# A nanobody against an excisionase-family DNA-binding protein

The target is a DNA-binding domain protein of the excisionase family from Sulfobacillus, and the sequence used may be just one domain of it. The site combines a helical face, a short strand and neighbouring loops.

Target sequence: MDSYPVLLTAQEAADILRVSRWRVYDLISQNVIPVIRFGRQVRIPRDKLWDLIQAPSPANPVRSRDGG

Starting nanobody: EVQLVESGGGLVQPGGSLRLSCAASGSTISLYDVAWYRQAPGKGRELVAGITIGGNIYYADSVKGRFTISRDNAKNTLYLQMNSLRPEDTAVYYCAFIDTNGRGGFLTWYWGQGTLVTVSS

Everything said here about structures and binding outcomes comes from computation, not measurement. Residues are numbered sequentially along each chain, without an antibody numbering scheme.

The target's helical face presents Arg21, Trp22 and Tyr25. Beside it, the binder's CDR3 loop lies along target residues Arg40 to Arg43, pairing with them through backbone hydrogen bonds. Each step makes substitutions in the baseline, the best design so far, and is compared with it.

## The helical face and the adjoining strand

Step 1 is D33W/Y58R. Binder Asp33 forms a salt bridge with target Arg21 and both hydrogen-bonds to and packs against target Tyr25, while binder Tyr58 rests on target Trp22. The variant is a poorer predicted binder and is dropped. It docks differently, with Trp33 against target Leu17, Leu49, Trp50 and Ile53, and Arg58 at target Asp47 and Trp50. Losing a charge pair and an aromatic contact together probably unsettles the original arrangement.

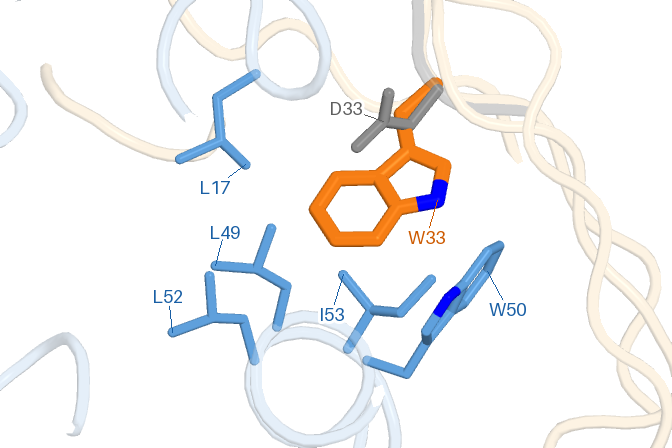
D33W near target Leu17, Leu49, Trp50 and Ile53, with the old binder laid onto the new pose (old side chain gray, new orange, target residues blue). Here and below, any dashes link polar atoms that lie close in one sampled model; the discussion ignores those that don't recur across predictions.

Step 2 tries G105Q/L107W. Binder Gly105 grazes the target around Leu7 and Arg43, and binder Leu107 packs on target Ala10 and Tyr25 while its backbone pairs with Val42. The change is predicted to be very damaging and is discarded. No reliable docking emerges. Tryptophan may be too large for the leucine's space, though the glutamine could also contribute.

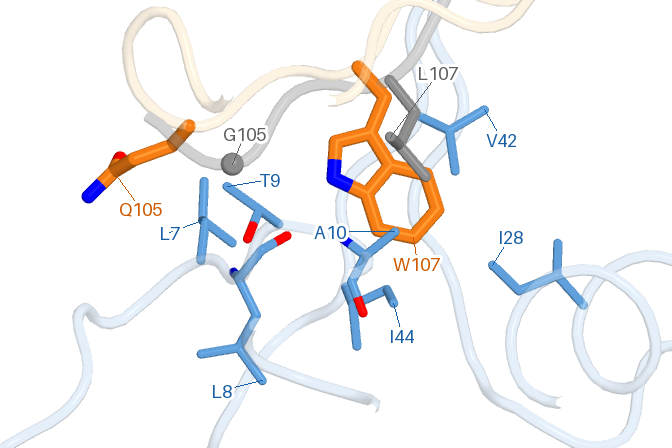
G105Q/L107W near target Leu7, Thr9, Ala10 and Val42.

Step 3 makes F106Y/W109F. Binder Phe106 lies against target Leu7 and Arg43, and binder Trp109 against target Tyr25, Ile28 and Val42, with a backbone bond to Arg40. This pair is predicted to strengthen binding and becomes the baseline. Tyr106 now covers target Gln41 and Arg43, while Phe109 keeps the backbone bond and the Val42 contact. Tyrosine may suit those polar neighbours, or the smaller ring may seat more easily; the two effects cannot be separated.

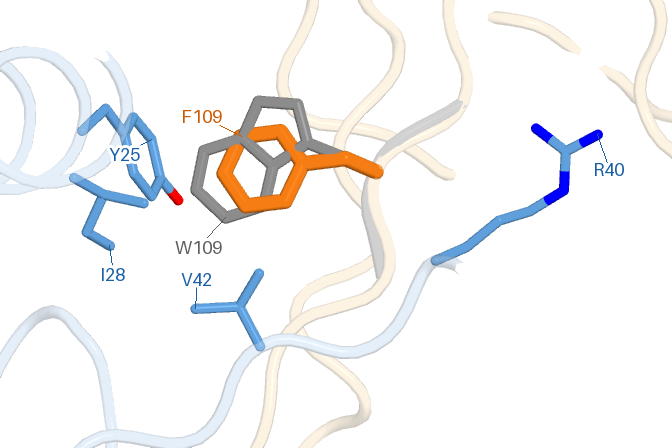
W109F among target Tyr25, Ile28, Arg40 and Val42.

In step 4, Y58K/T108H/Y110G, binder Tyr58 starts out touching target Trp22 and Gly68, and binder Thr108 and Tyr110 both touch target Arg40. The result is a much poorer predicted binder, so the baseline stays. The complex cannot be modelled with confidence, perhaps because aromatic packing disappears from two separate parts of the interface.

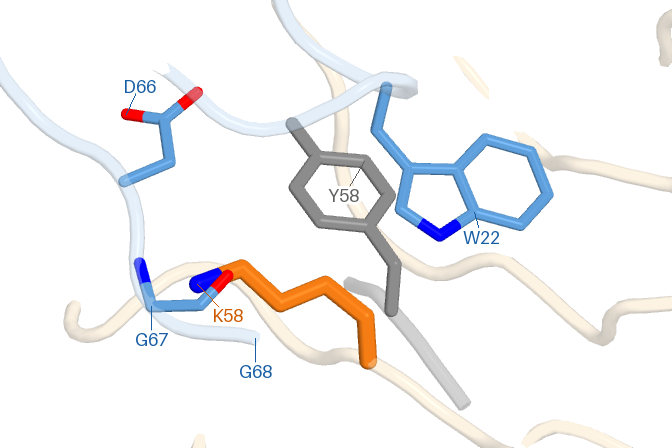
Y58K near target Trp22 and Gly68.

Step 5 is A35G/G50F. Binder Ala35 packs on target Trp22, which binder Gly50 only brushes. The pair is predicted to be harmful and is left behind. Phe50 reaches target Trp22 and Tyr25, but Gly35 has no lasting contact and binder Thr52 loses Trp22. The added ring seems to displace existing packing.

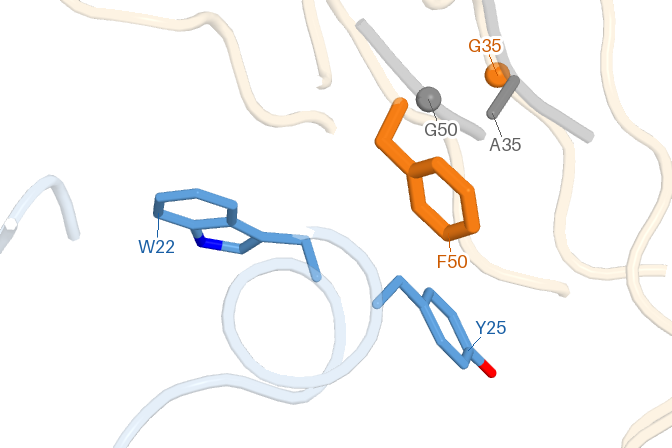
A35G/G50F beside target Trp22 and Tyr25.

Step 6, D33W/G105L, replaces binder Asp33, the partner of target Arg21 and Tyr25, and binder Gly105, which skims target Leu7 to Thr9 and Arg43. Binding is predicted to weaken sharply, and neither is kept. No dependable pose is found. As in step 1, losing the aspartate is a plausible cause, but again it does not change alone.

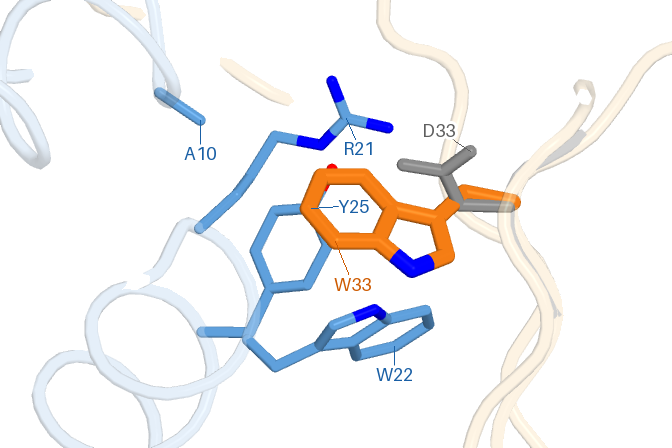
D33W near target Arg21, Trp22 and Tyr25, with the variant laid onto the earlier design's pose.

## Around the target's Arg21, Trp22 and Arg43

Step 7 introduces T52M/T100D. Binder Thr52 packs on target Trp22, and binder Thr100 lightly touches target Tyr25. The substitutions are predicted to be advantageous, and both enter the baseline. Met52 spans target Arg21 and Trp22, while Asp100 sits loosely near Arg21 and its neighbours. Binder Phe109 gains target Ile28, though binder Ala35 loses Trp22. Methionine's flexible reach and an acid near the arginine could each help.

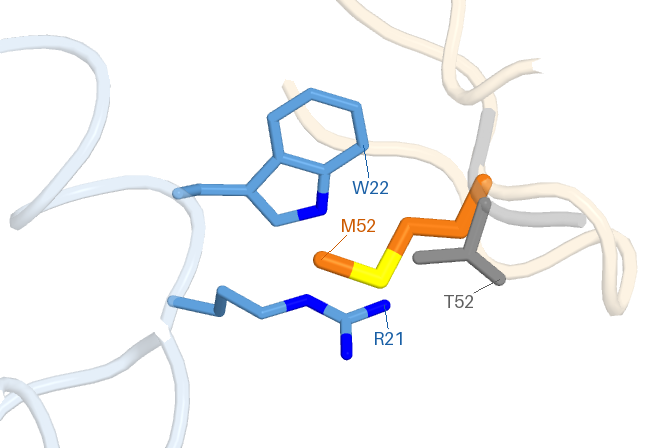
T52M beside target Arg21 and Trp22.

Step 8 is G50P/F109M/Y110V. Binder Gly50 grazes target Trp22, binder Phe109 packs on target Ile28 and Val42 and bonds to the Arg40 backbone, and binder Tyr110 lies on Arg40. The set is predicted to weaken binding and is not retained. Pro50 packs on Trp22, Val110 keeps Arg40, and binder Asp100 gains target Thr9 and Ala10. However, Met109 misses Ile28 and binder Asn56 loses a hydrogen bond to Trp22, losses that may outweigh the gains.

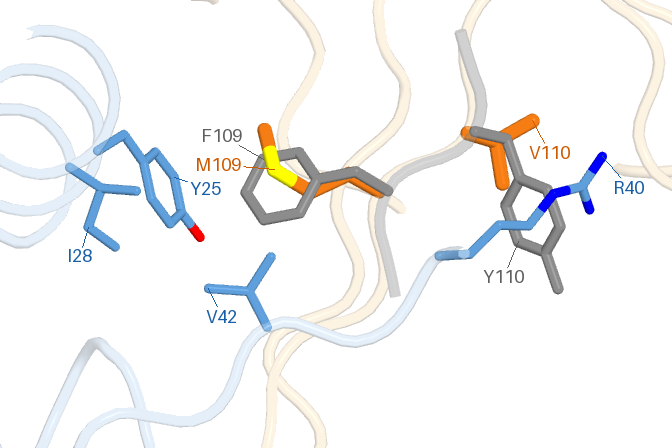
F109M/Y110V near target Ile28, Arg40 and Val42.

Step 9 tests G102P/G105D. Binder Gly102 just reaches target Thr9, and binder Gly105 just reaches target Leu7, Leu8 and Arg43. The pair is predicted to be harmless but no improvement, so the baseline is unchanged. Asp105 packs on Leu7 and Pro102 remains peripheral, suggesting that neither position needs glycine's flexibility.

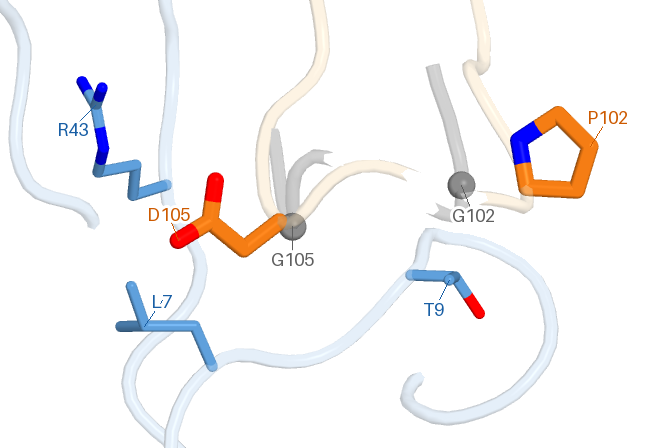
G102P/G105D near target Leu7, Thr9 and Arg43.

Step 10, Y58S/Y106T, replaces the binder's rings on target Trp22 and on target Gln41 and Arg43, respectively. This is a poorer predicted binder and is set aside. Ser58 still touches Trp22, and Thr106 packs on Gln41 and hydrogen-bonds to Arg43, but binder Glu1 loses its salt bridge to target Arg40. Small polar side chains probably cover these surfaces less well than rings.

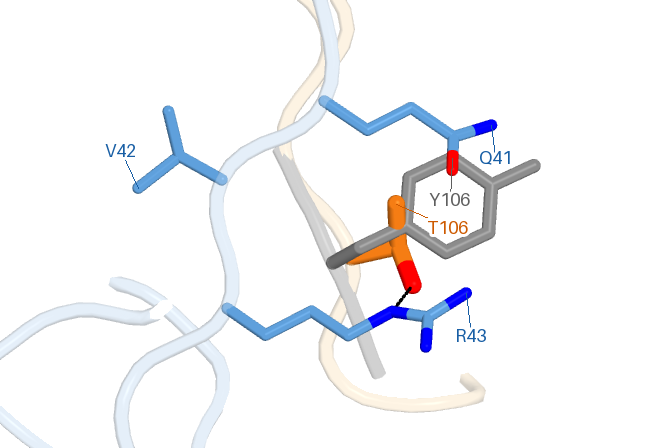
Y106T beside target Gln41, Val42 and Arg43.

Step 11 combines V34L/Y106Q/F109W. Binder Val34 is marginally in contact with target Trp22, binder Tyr106 covers target Gln41 and Arg43, and binder Phe109 sits on target Ile28 and Val42. The combination is predicted to be highly damaging and is rejected. Leu34 stays marginal, Gln106 hydrogen-bonds to Arg43, and Trp109 trades Val42 for target Tyr25. Binder Leu107 picks up Val42, and binder Asp100 bridges to target Arg21. These contacts do not explain so large a drop, although both positions improved together in step 3 have changed.

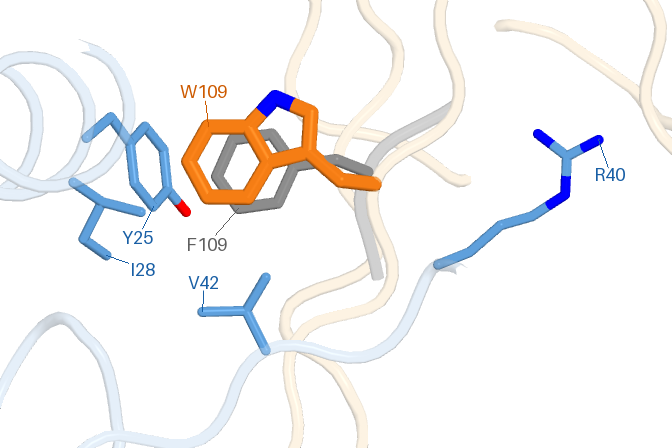
F109W among target Tyr25, Ile28, Arg40 and Val42.

## The CDR3 loop and the CDR2 flank

Step 12 is I53T/G105D. Binder Ile53 has no consistent target contact, and binder Gly105 brushes target Leu7, Leu8 and Arg43. The substitutions are predicted to be tolerated, without benefit, and are not carried forward. Thr53 stays clear of the target and Asp105 only grazes Leu7 and Arg43, so neither seems to bear much load.

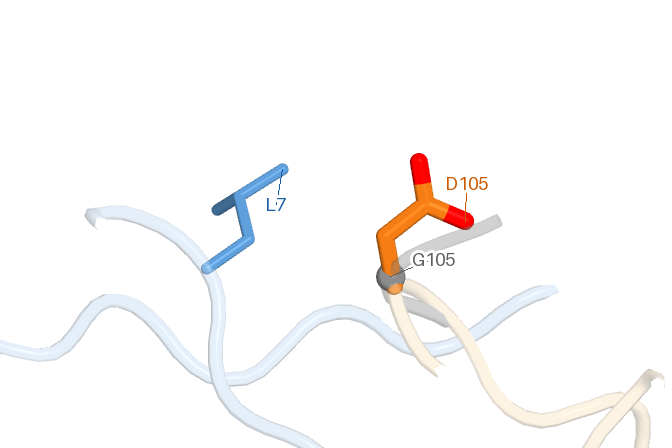
G105D beside target Leu7.

Step 13 makes Y106P/L107D/T108I. These binder residues pack, in turn, on target Gln41 and Arg43, on Ala10 and Tyr25, and on Arg40. The change is predicted to be harmful, and the baseline stands. Pro106 and Ile108 keep their partners. Asp107 keeps the backbone pairing with target Val42 and hydrogen-bonds to the Ala10 backbone, but leaves Tyr25. Binder Phe109 gains Tyr25 and binder Asp100 bridges to target Arg21, yet placing a charge in leucine's nonpolar space may cost more.

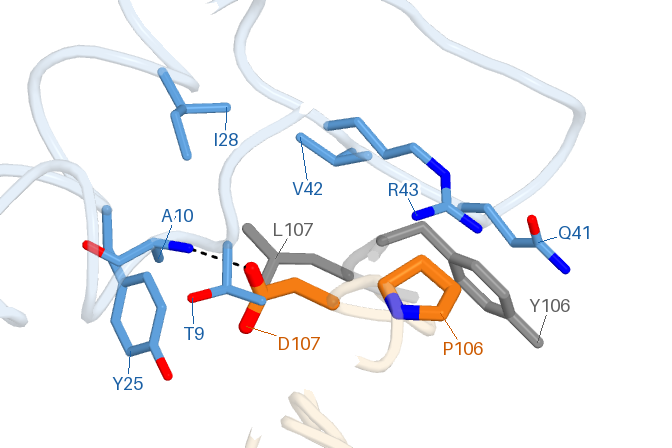
Y106P/L107D near target Ala10, Tyr25, Gln41, Val42 and Arg43.

In step 14, G50F/Y106K/T108H, the outgoing binder residues are Gly50 at the edge of target Trp22, Tyr106 on target Gln41 and Arg43, and Thr108 on target Arg40. Predicted binding weakens greatly, and the variant is dropped. It has no trustworthy pose. Lysine beside an arginine may be repelled, and Phe50 and His108 have each appeared in a poorer design already.

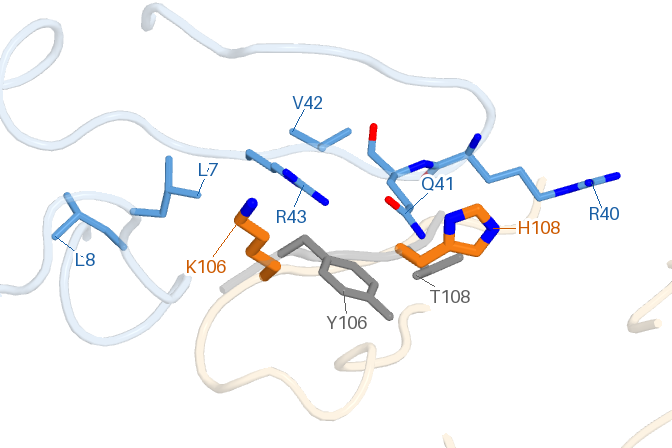
Y106K/T108H near target Arg40, Gln41 and Arg43, with the variant laid onto the earlier design's pose.

Step 15 is D33L/Y58I/Y106E. Binder Asp33 engages target Arg21 and Tyr25, binder Tyr58 target Trp22, and binder Tyr106 target Gln41 and Arg43. This is a far poorer predicted binder and goes no further. Its docking is uncertain. Glutamate might seem a match for Arg43, but any such benefit is probably swamped by losing a salt bridge and both rings.

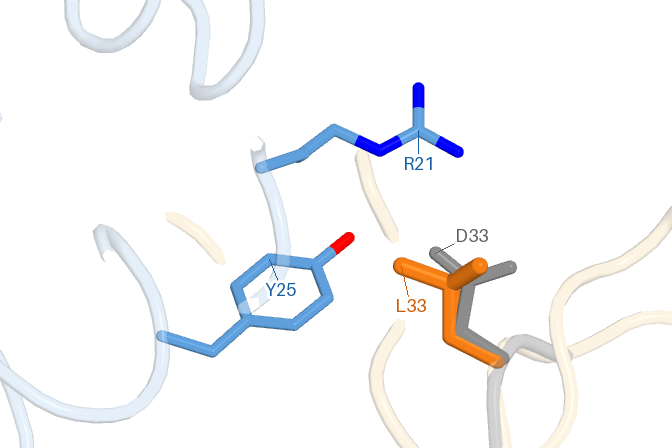
D33L near target Arg21 and Tyr25, with the variant laid onto the earlier design's pose.

Step 16 tries Y58F/G102K. Binder Tyr58 packs on target Trp22, and binder Gly102 skims target Thr9. The pair is predicted to be harmless, with no gain, and the baseline remains. Phe58 preserves the Trp22 contact, suggesting that the ring matters more than the hydroxyl. Lys102 packs on Thr9 but brings a like charge near target Arg21, effects that may cancel.

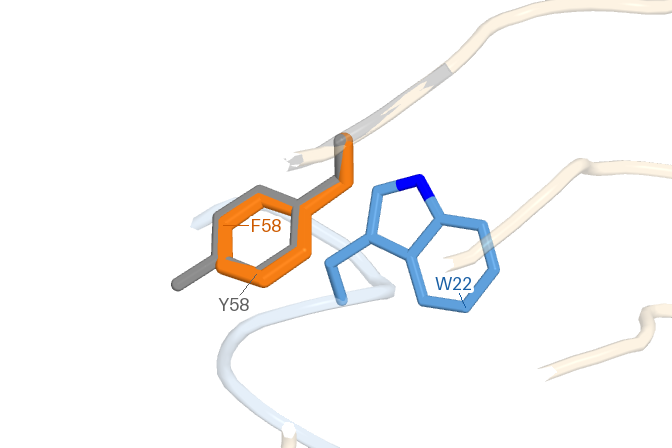
Y58F beside target Trp22.

Step 17 is G102P/G104L/G105D. Binder Gly102 grazes target Thr9, binder Gly104 has no regular contact, and binder Gly105 grazes target Leu7, Leu8 and Arg43. The set is predicted to be helpful and becomes the baseline. Pro102 and Leu104 only brush Thr9, and Asp105 packs on Leu7. Meanwhile, binder Asp100 gains a salt bridge to target Arg21, plus a hydrogen bond and packing with target Tyr25. Only Leu104 distinguishes this variant from step 9, so it makes the difference in this background, probably by shaping the loop to position Asp100.

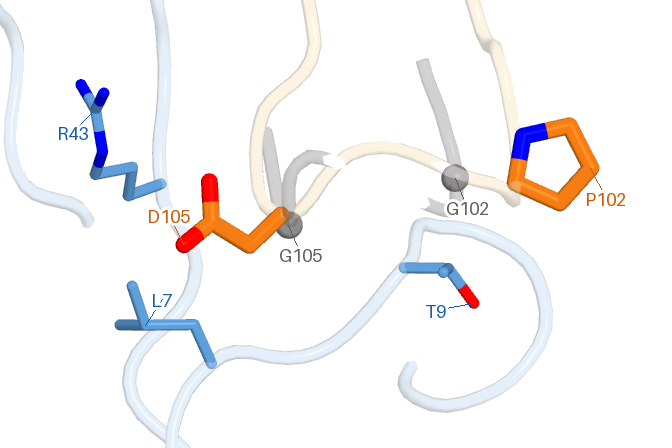
G102P/G105D near target Leu7, Thr9 and Arg43.

Step 18, Y58V/Y110A, alters the binder's tyrosines on target Trp22 and Arg40, respectively. It is predicted to be severely damaging and is discarded. Val58 and Ala110 still touch those residues, and the binder's N-terminus gains contact with Arg40, but binder Arg45 loses its backbone hydrogen bond to target Ser29. The smaller side chains probably bury much less surface, even with the same partners.

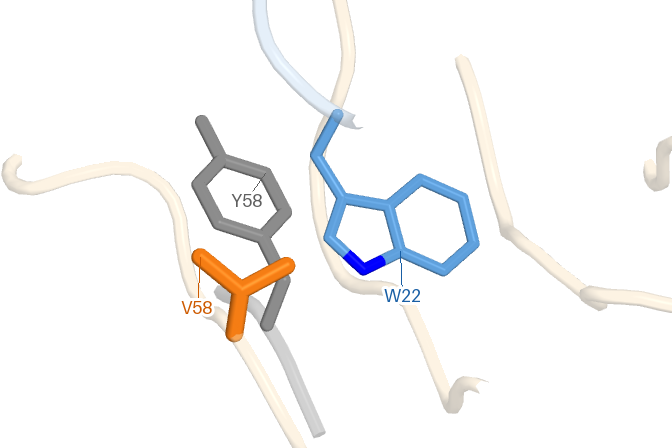
Y58V beside target Trp22.

Step 19 makes M52F/D105G/F109W. Binder Met52 packs on target Arg21 and Trp22, binder Asp105 on target Leu7, and binder Phe109 on target Ile28 and Val42. The variant is a much poorer predicted binder and is not adopted. Phe52 keeps its partners, Gly105 loosens from Leu7, and Trp109 adds target Tyr25. Binder Asp100 leaves target Arg21 and Tyr25 for Thr9 and Ala10. Bulkier side chains or a more flexible loop could be responsible for that shift.

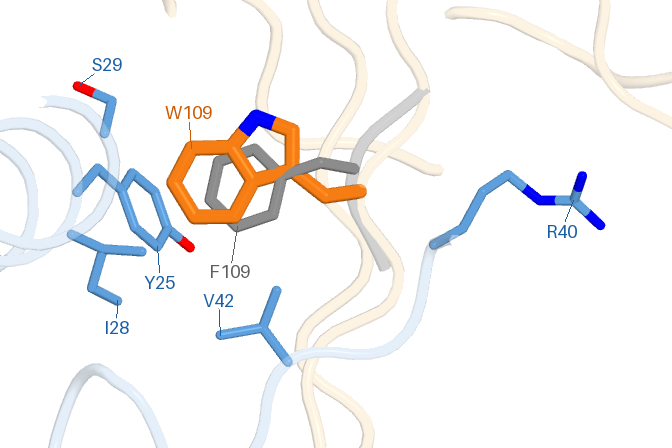
F109W near target Tyr25, Ile28, Arg40 and Val42.

## The interface as a whole

The best design comes from step 17 and carries T52M/T100D/G102P/G104L/G105D/F106Y/W109F. It is a far better predicted binder than the start, with a confidently modelled interface.

Final sequence: EVQLVESGGGLVQPGGSLRLSCAASGSTISLYDVAWYRQAPGKGRELVAGIMIGGNIYYADSVKGRFTISRDNAKNTLYLQMNSLRPEDTAVYYCAFIDDNPRLDYLTFYWGQGTLVTVSS

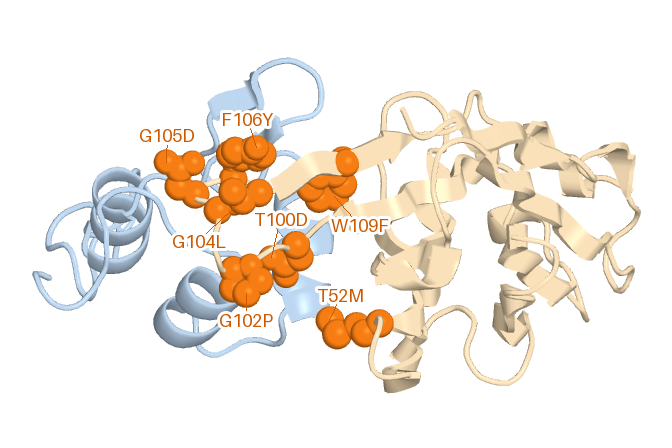
The final complex, with the target pale blue, the binder pale orange and side chains that differ from the start as orange spheres.

On the helical face, the predictions favor aspartates at binder positions 33 and 100, facing target Arg21 and Tyr25. Around target Trp22 they favor methionine at binder position 52, tyrosine or phenylalanine at 58, and glycine at 50. Binder framework residues Tyr37, Arg45 and Leu47 support this face at target Trp22, Asp26 and Ser29.

Along the strand, they favor binder Leu107 and Phe109, which supply nonpolar packing and backbone pairing with target Val42 and Arg40. Binder Tyr106 covers target Gln41 and Arg43, while binder Glu1, Thr108 and Tyr110 surround target Arg40. In the loop before them, binder Leu104 is favored alongside Pro102 and Asp105, apparently for its effect on shape.

The predictions argue against removing binder Asp33, enlarging position 50, losing the rings at 58, 106 or 110, placing bulk or charge at 107, and restoring tryptophan at 109. Because substitutions came in groups, these warnings describe patterns, and no single substitution is shown to be the cause.